# Nanobody against a Lactobacillales protein-tyrosine-phosphatase: interface notes

The target is a protein-tyrosine-phosphatase from Lactobacillales, and the sequence shown may be only one domain of it. Enzymes of this class remove phosphate groups from tyrosine residues. The binder is a nanobody, a single antibody domain that contacts its target mainly through three loops, CDR1 to CDR3. Nobody measured binding here: the structures and the effects of mutations all came from a structure prediction model.

Target sequence: MIVHPERNAHFREDPNHLLPFLDMGCLAQLTAPSYVGVFGKDIQKTAKTMVKHNLVQMAASDAHGVSKRTFYLKECYKQIGKDFGKEKVVQMKQVAKDLINGDEISYPVYEEVKKKKFGLF

Starting nanobody: QVQLQESGGGLVQAGGSLRLSCAASGSTDRIEAMGWYRQAPGKEREQVAGIDDEGFTIYADSVKGRFTISRDNDTVYLQMNSLKPEDTAVYYCAAVRRDSSDPYYRTLYWGQGTQVTVSS

Predicted structure:
């Protein structure tokens, strides 16, 4: 399990660094506070890119205290639903449920983040 | 095609050490990651450690601080220290190679596995 890759310099520098590990069967877990902007705009942008390309398969709370934990996770999924649709939220919640239950995990095909190297990024 | 050959498995007493090696041969250009997995009887295969072509390493929590993955060209190593009976498993080498004609496609290769047995 790769946890909070959106906060790791290696994966923030290039999210495509996740692809070889995912192809080996690793899972990656987003931290909910990252998606809602708790750690700043740069980490939030990285989190949104990773969700968009299915480079993270689930979200989890890393907050202290029960009420903060529940709030960030709910808000994270609300924003993912707004950004990418309800179906993506259902898929990510199902992966988290399957992992907790020890069931076989099925998740969407992840894809490369395309880069344009012609000065037009 | 990539072929993976593991070596270094065996029987060791608890608290002991082993070093596993995995040599990749064949079409080894564009191997973007290599790693170690293990499967104990009656359990699912689990990740132990991985290393990418830039030297970034990942570890399972159960082996962190005891196991060290390293890579020298097309050979990956797993130094296993402070071994426990719970580490008893078949250890598999894995490699991921990016396709030369389709940069979005990667192929996963597995070794045949090597038995590690840790006795108390």
């Amino acid at each position: 399990m790769i946890v909070h890759p959106e906060r790791n310099a290696h994966f923030r520098e290039d999210p495509n660094h996740l692809l070889p590990f995912l192809d080996m069967g690793c899972l990656a877990q987003l931290t909910a506070p990252s998606y809602v902007g708790v750690f700043g705009k740069d980490i939030q942008k990285t989190a949104k890119t990773m969700v968009k390309h299915n480079l993270v398969q689930m979200a989890a709370s890393d907050a202290h205290g029960v009420s903060k934990r529940t709030f960030y996770l709910k808000e994270c999924y609300k924003q993912i639903g707004k950004d990418f649709g309800k179906e993506k939220v259902v898929q990510m919640k199902q992966v988290a449920k399957d992992l907790i239950n020890g069931d076989e995990i099925s998740y969407p095909v992840y894809e490369e983040v395309k880069k344009k190297k012609f000065g037009l990024f | 095609q990539v072929q993976l050959q593991e070596s270094g498995g065996g029987l060791v007493q608890a608290g002991g050490s082993l070093r596993l090696s995995c040599a990749a041969s064949g079409s080894t250009d564009r191997i973007e990651a290599m790693g170690w997995y293990r499967q104990a009887p009656g359990k699912e295969r689990e990740q132990v450690a991985g290393i990418d072509d830039e030297g970034f390493t990942i570890y399972a929590d159960s082996v962190k601080g005891r196991f060290t993955i390293s890579r020298d060209n097309d050979t990956v190593y797993l130094q296993m220290n402070s071994l426990k009976p719970e580490d008893t498993a078949v250890y598999y080498c894995a490699a991921v190679r990016r396709d030369s004609s389709d940069p979005y496609y990667r192929t996963l290769y597995w070794g045949q596995g090597t038995q590690v047995t840790v006795s108390s």

Residues are numbered sequentially along each chain as shown.

## The site and the starting interface

The modelled site combined a helical surface of the target, from His10 to Met24, with nearby loop residues such as Ile2, Asn8, Cys26 and Glu112. It was largely greasy, with two histidines and the acidic Asp23 among the hydrophobic residues.

In the starting design, binder CDR1 placed Glu32 and Ala33 against target Pro20. In CDR2, Asp52 hydrogen-bonded to target His10, Glu54 reached His10 and His17, Phe56 covered Asn8, His10, Phe11 and Phe21, and Ile58 lay on Ile2 and Phe21. In CDR3, Val96 and Leu108 met Met24, while Arg106 formed a salt bridge with Asp23. The side chain of framework Tyr37 hydrogen-bonded to the backbone of Met24. This design was the first reference.

## Isoleucine 51 to valine, tyrosine 104 to lysine

The first step paired two mutations. Ile51, in CDR2, only grazed target Phe21, and Tyr104, in CDR3, rested against target Glu112. Engagement of the target by the double variant was predicted to intensify, and it became the new reference. Val51 still grazed Phe21, and Lys104 stayed near Glu112 with a lighter contact. A positive charge near an acidic residue may have helped, but the step did not separate the two mutations.

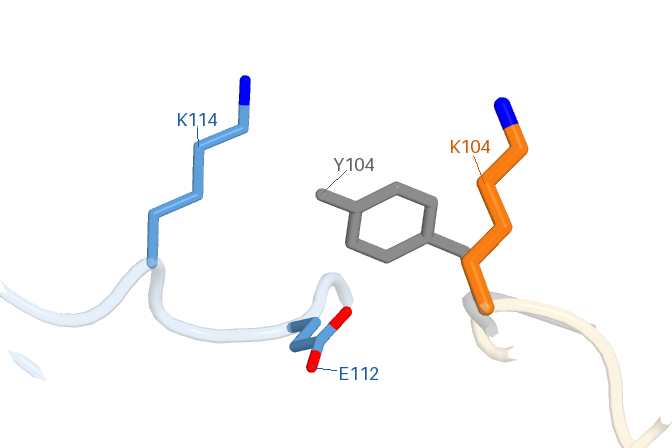
Tyrosine 104 to lysine, with the old side chain in gray, the new one in orange, and target residues Glu112 and Lys114 in blue. Throughout, dashed lines are the polar contacts of just the one model drawn; the text counts only contacts that most of the models share.

## Valine 96 to leucine

Val96 sat in CDR3 against target Pro20, Asp23 and Met24. Swapped into the reference, the leucine mutation was predicted to impair binding severely, so the reference stayed as it was. The model no longer settled on a dependable arrangement, so no new contacts can be read. The larger side chain may have been too big for this spot.

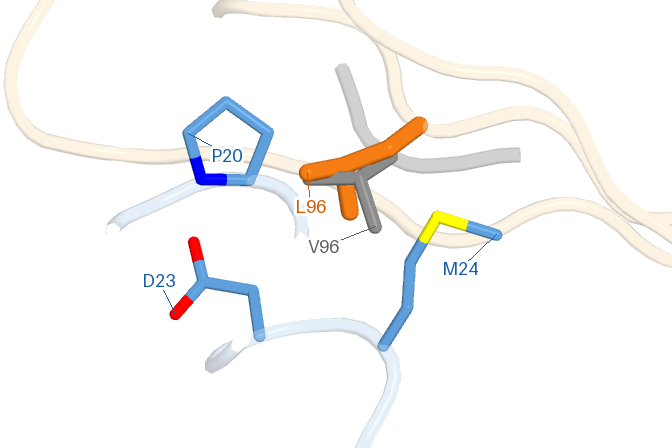
Valine 96 to leucine, beside target residues Pro20, Asp23 and Met24.

## Isoleucine 58 to leucine, leucine 108 to isoleucine

These mutations changed the shape of two greasy side chains but not their size. Ile58, in CDR2, lay on target Ile2 and Phe21; Leu108, in CDR3, lay on Met24. For the double variant, the interface was predicted to bind worse, and the reference was kept. Leu58 held its contacts and added Cys26, while Ile108 stayed on Met24. The contacts do not explain the decline.

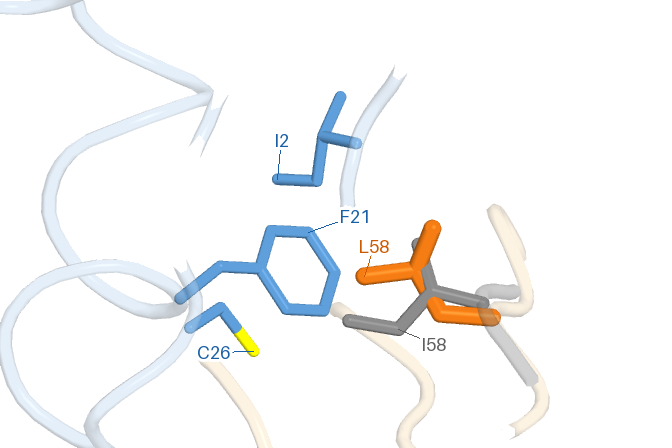
Isoleucine 58 to leucine, with target residues Ile2, Phe21 and Cys26.

## Glutamate 54 to aspartate, phenylalanine 56 to tyrosine

Both positions are in CDR2. Glu54 touched target His10 and hydrogen-bonded to His17, and Phe56 covered Asn8, His10, Phe11 and Phe21. The binder bearing both mutations was predicted to engage the target less tightly than the reference did, and it was not carried forward. Asp54 kept both interactions, and Tyr56 kept its neighbors and gained a hydrogen bond to Asn8. Nothing in these contacts accounts for the result.

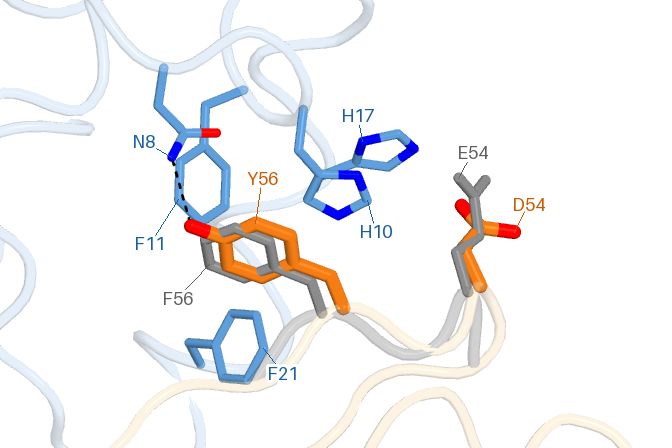
Glutamate 54 to aspartate and phenylalanine 56 to tyrosine, near target residues Asn8, His10, Phe11, His17 and Phe21.

## Valine 51 to tyrosine

Val51, brought in by the first step, made only marginal contact with target Phe21. The predicted affinity of the tyrosine variant probably sank below the reference, which remained in place. Tyr51 touched Phe21 no more than valine had. A large aromatic ring may simply have been too bulky here for so little contact.

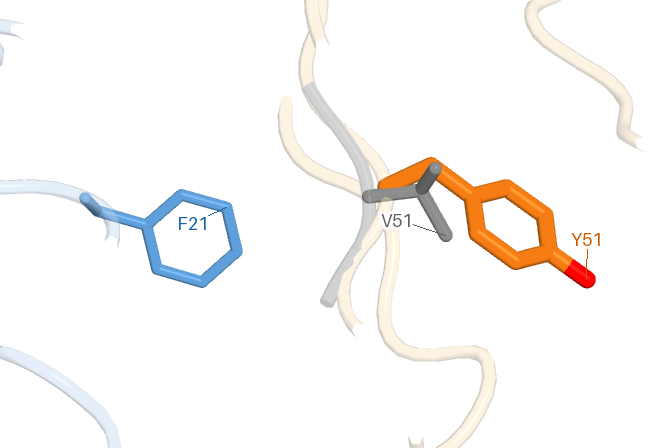
Valine 51 to tyrosine, with target residue Phe21.

## Glutamate 54 to tyrosine

This step returned to position 54, where Glu54 touched target His10 and hydrogen-bonded to His17. Engagement of the target by the tyrosine variant was predicted to intensify, and Tyr54 entered the reference. The ring lay against both histidines; the hydrogen bond was gone, and Val96 lost its contact with Pro20. Aromatic contact with the two histidines probably outweighed those losses.

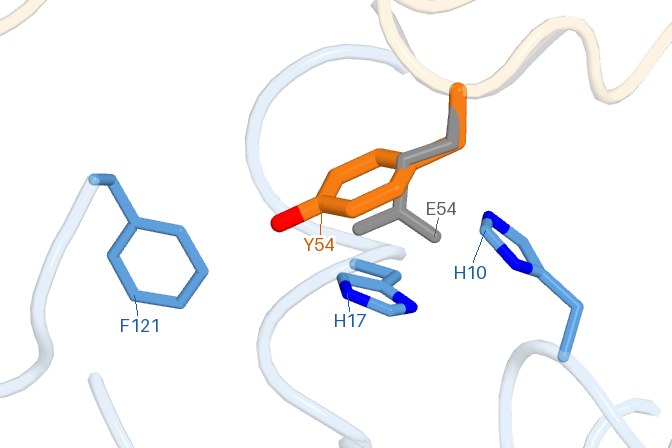
Glutamate 54 to tyrosine, with target residues His10, His17 and Phe121.

## Aspartate 53 to glutamate, aspartate 102 to tyrosine

Asp53, in CDR2, and Asp102, in CDR3, had no steady contact with the target. Swapped into the reference, the pair was predicted to leave binding unaltered, and the reference did not change. Neither Glu53 nor Tyr102 found a steady partner on the target, which fits the lack of effect.

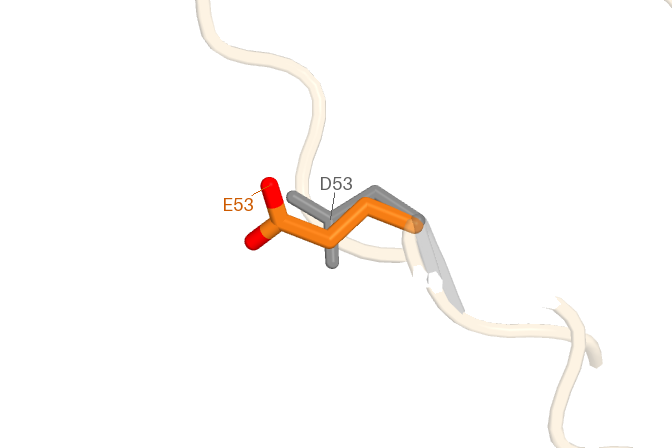
Aspartate 53 to glutamate, with no target residue close enough to be drawn.

## Tyrosine 54 to aspartate, leucine 108 to isoleucine

Tyr54 lay against target His10 and His17, and Leu108 against Met24. For this double variant, the interface was predicted to bind worse, and the reference stood. Asp54 touched His10 and hydrogen-bonded to His17, while Ile108 remained on Met24. Losing the aromatic ring beside the histidines is a likely contributor, though the share due to position 108 is unknown.

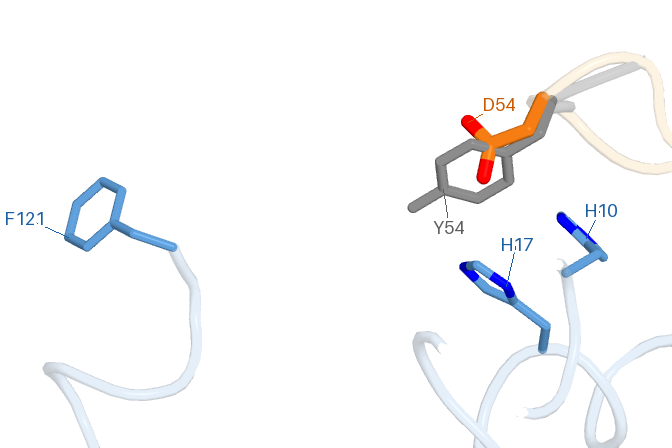
Tyrosine 54 to aspartate, with target residues His10, His17 and Phe121.

## Methionine 34 to valine, valine 51 to tryptophan

Met34, in CDR1, was at the fringe of target Met24, and Val51 was at the fringe of Phe21. The binder bearing both mutations was predicted to engage the target less tightly than the reference did, so neither was kept. Val34 and Trp51 made the same slight contacts as their predecessors. The bulk of tryptophan may have been a poor fit, but the two mutations were not tested apart.

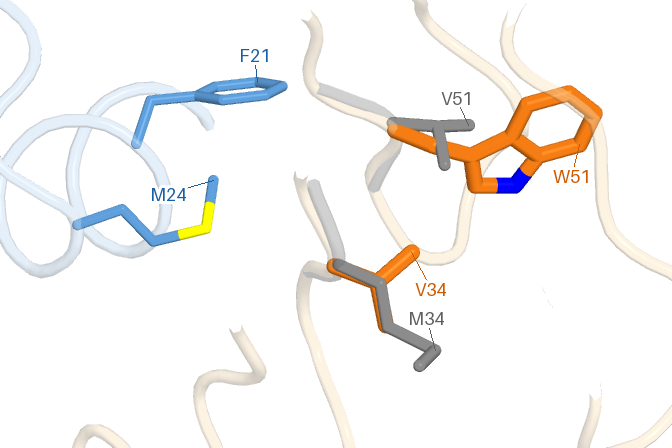
Methionine 34 to valine and valine 51 to tryptophan, with target residues Phe21 and Met24.

## Alanine 33 to glycine, phenylalanine 56 to tyrosine

Ala33, in CDR1, touched target Pro20, and Phe56 covered Asn8, His10, Phe11 and Phe21. The predicted affinity of the double variant probably sank below the reference, which was retained. The nanobody docked differently: Gly33 was left near Asp23, and Tyr56 just reached Met24. Losing Phe56's broad greasy contact fits the decline, but the step cannot say which mutation moved the binder.

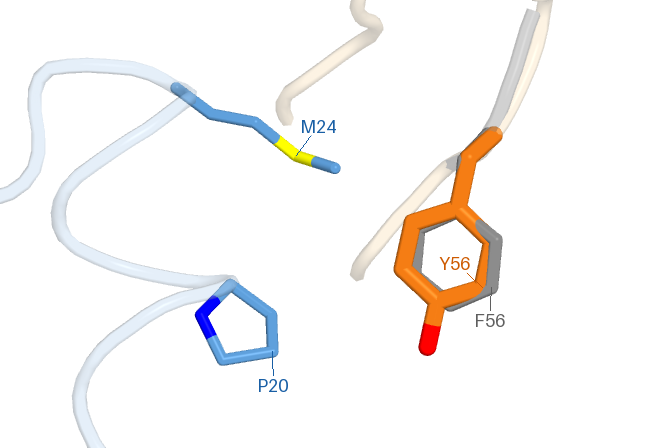
Phenylalanine 56 to tyrosine, with the old binder laid onto the new pose and target residues Pro20 and Met24 drawn.

## Valine 51 to isoleucine

This mutation restored the starting residue at position 51, where Val51 skimmed target Phe21. Engagement of the target by the isoleucine variant was predicted to persist unchanged, and the reference kept its valine. Ile51 skimmed Phe21 in the same way. Elsewhere, Ile58 reached Cys26, and Lys104 came close to the like-charged Lys114. The two side chains are similar in size and greasiness, which probably explains the tie.

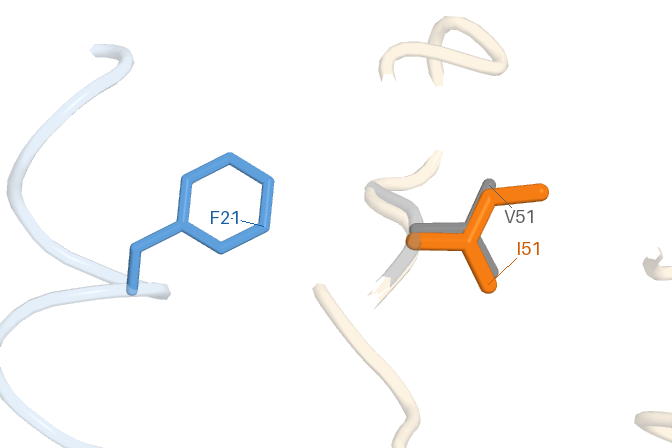
Valine 51 to isoleucine, with target residue Phe21.

## Phenylalanine 56 to serine

Phe56 lay across target Asn8, His10, Phe11 and Phe21. Swapped into the reference, the serine mutation was predicted to impair binding severely, and it was dropped. The model gave no trustworthy placement of the binder. Serine is small and polar, so it probably could not replace the greasy contact of the ring.

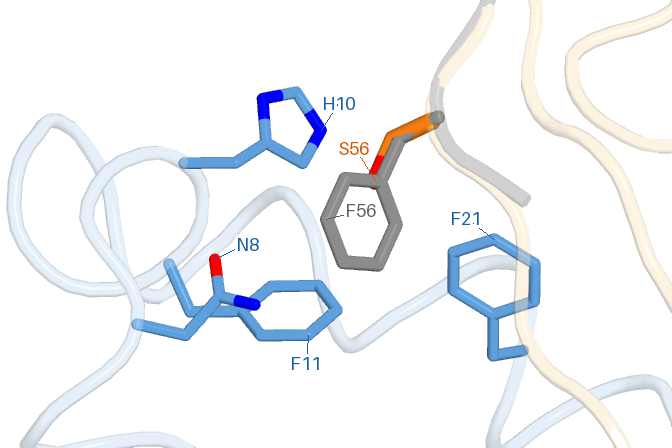
Phenylalanine 56 to serine, with target residues Asn8, His10, Phe11 and Phe21.

## Aspartate 102 to tyrosine

Asp102 was tested alone this time, again from a position without steady target contact. For the tyrosine variant, the interface was predicted to bind no differently, and the reference was unchanged. Tyr102 also lacked a steady partner, consistent with a position outside the working interface.

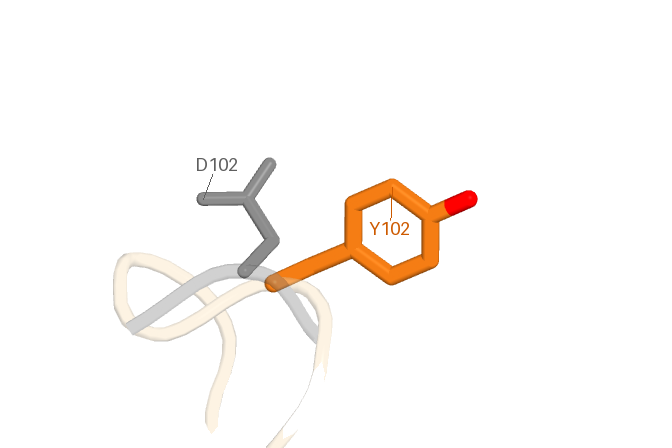
Aspartate 102 to tyrosine, with no target residue close enough to be drawn.

## Valine 96 to tryptophan

In the reference of this step, Val96 touched target Asp23 and Met24. The binder bearing tryptophan was predicted to engage the target far less tightly than the reference did, and valine was kept. Once more the model could not place the binder reliably. As with leucine, excess size is the likeliest problem.

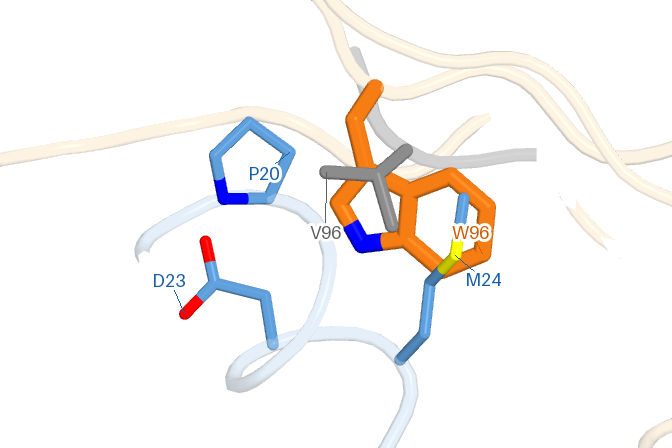
Valine 96 to tryptophan, with target residues Pro20, Asp23 and Met24.

## Aspartate 52 to arginine, proline 103 to isoleucine

Asp52, in CDR2, hydrogen-bonded to target His10 and touched Phe21. Pro103, in CDR3, had no steady contact. The predicted affinity of the double variant probably sank below the reference, which stayed in place. The binder shifted to a different pose, with Arg52 against Asp23 and Met24 and Ile103 at the edge of Val109. Loss of the aspartate's bond to His10 may have contributed.

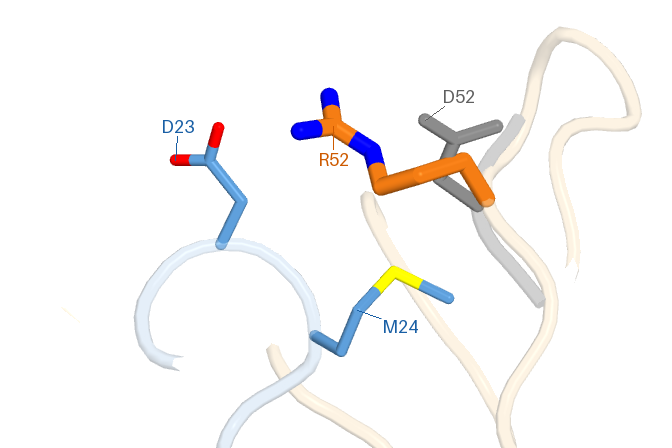
Aspartate 52 to arginine, with the old binder laid onto the new pose and target residues Asp23 and Met24 drawn.

## Glutamate 32 to isoleucine, aspartate 53 to glutamate

Glu32, in CDR1, lay against target Pro20, while Asp53 had no steady contact. Engagement of the target by the double variant was predicted to intensify, and both mutations joined the reference. Ile32 stayed on Pro20, Val96 regained its contact there, and Glu53 still touched nothing steadily. A greasy side chain suits proline better than a charged one, so Ile32 is the likelier source of the gain, though it was not tested alone.

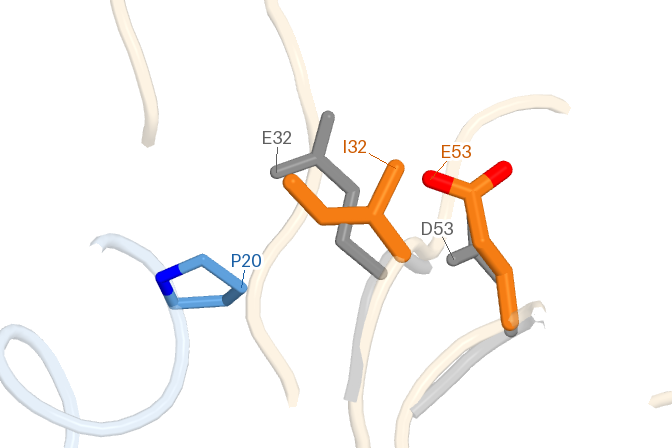
Glutamate 32 to isoleucine and aspartate 53 to glutamate, with target residue Pro20.

## Aspartate 52 to threonine

Asp52 still hydrogen-bonded to target His10 and touched Phe21. Swapped into the reference, the threonine mutation was predicted to impair binding severely, and aspartate was kept. Thr52 held on to Phe21 but lost the hydrogen bond to His10, and that loss is the probable reason.

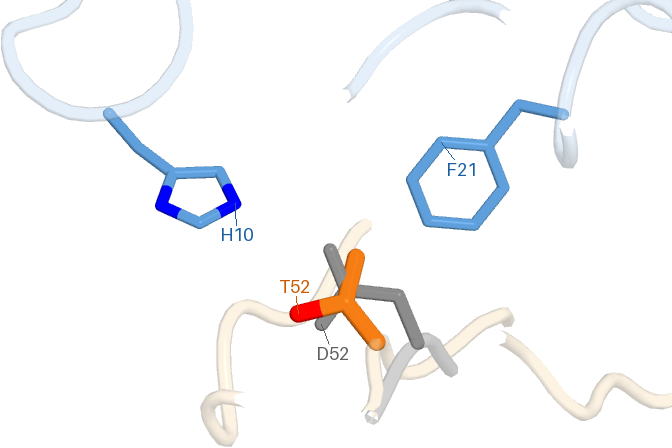
Aspartate 52 to threonine, with target residues His10 and Phe21.

## Alanine 94 to threonine

Ala94, at the start of CDR3, was only just within reach of target Met24. For the threonine variant, the interface was predicted to bind no differently, and the reference kept alanine. Thr94 made the same faint contact, so the small added polar group seems to have mattered little.

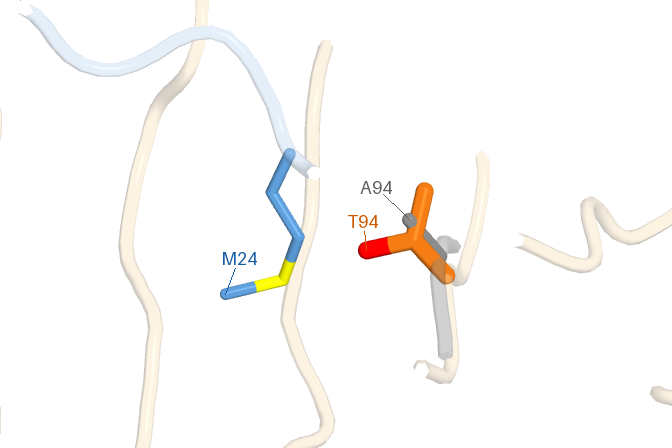
Alanine 94 to threonine, with target residue Met24.

## The final design

The best design was the reference set by the step that brought in Ile32 and Glu53. It differed from the start by Ile32, Val51, Glu53, Tyr54 and Lys104, and was predicted to bind far better than the starting nanobody, with a confidently modelled interface.

Final sequence: QVQLQESGGGLVQAGGSLRLSCAASGSTDRIIAMGWYRQAPGKEREQVAGVDEYGFTIYADSVKGRFTISRDNDTVYLQMNSLKPEDTAVYYCAAVRRDSSDPKYRTLYWGQGTQVTVSS

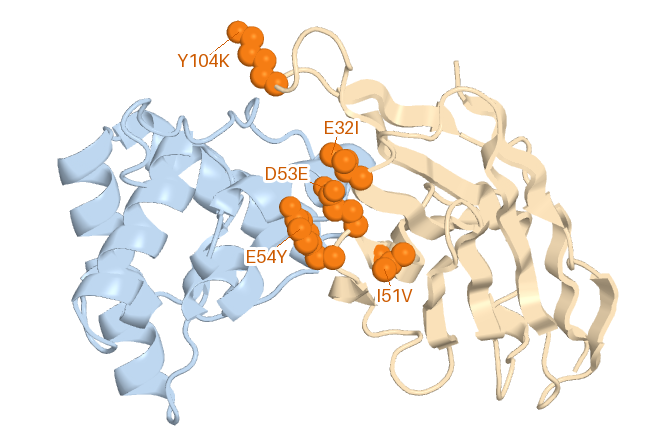
The whole final complex, with the target in pale blue, the binder in pale orange, and the side chains that differ from the start as orange spheres.

## What this target wants from a binder

The predictions favored a greasy binder surface with a few well-placed polar contacts. Position 56 carried much of it: phenylalanine covered target Asn8, His10, Phe11 and Phe21, and serine was severely damaging. Tyrosine there also fell short, but only alongside other mutations. Position 52 called for aspartate, bonded to target His10; threonine alone lost that bond and much of the predicted binding.

Position 54 favored an aromatic ring against target His10 and His17, with tyrosine preferred to glutamate. Position 96 needed something compact: valine worked, while leucine and tryptophan both failed badly in the model. Position 51 accepted valine or isoleucine equally, and larger aromatic residues there are best avoided.

Other lessons are less certain. Isoleucine at 32 probably suits target Pro20, and lysine at 104 may benefit from target Glu112, but both arrived with a partner mutation. Keeping Ile58 and Leu108 is prudent, since their alternatives were tried only in combinations that did worse. Arg106, paired with target Asp23, and Tyr37, bonded to the backbone of Met24 and Gly25 in the final model, were never varied; their contacts argue for leaving them alone. Positions 94 and 102 offered little to gain from the changes tried.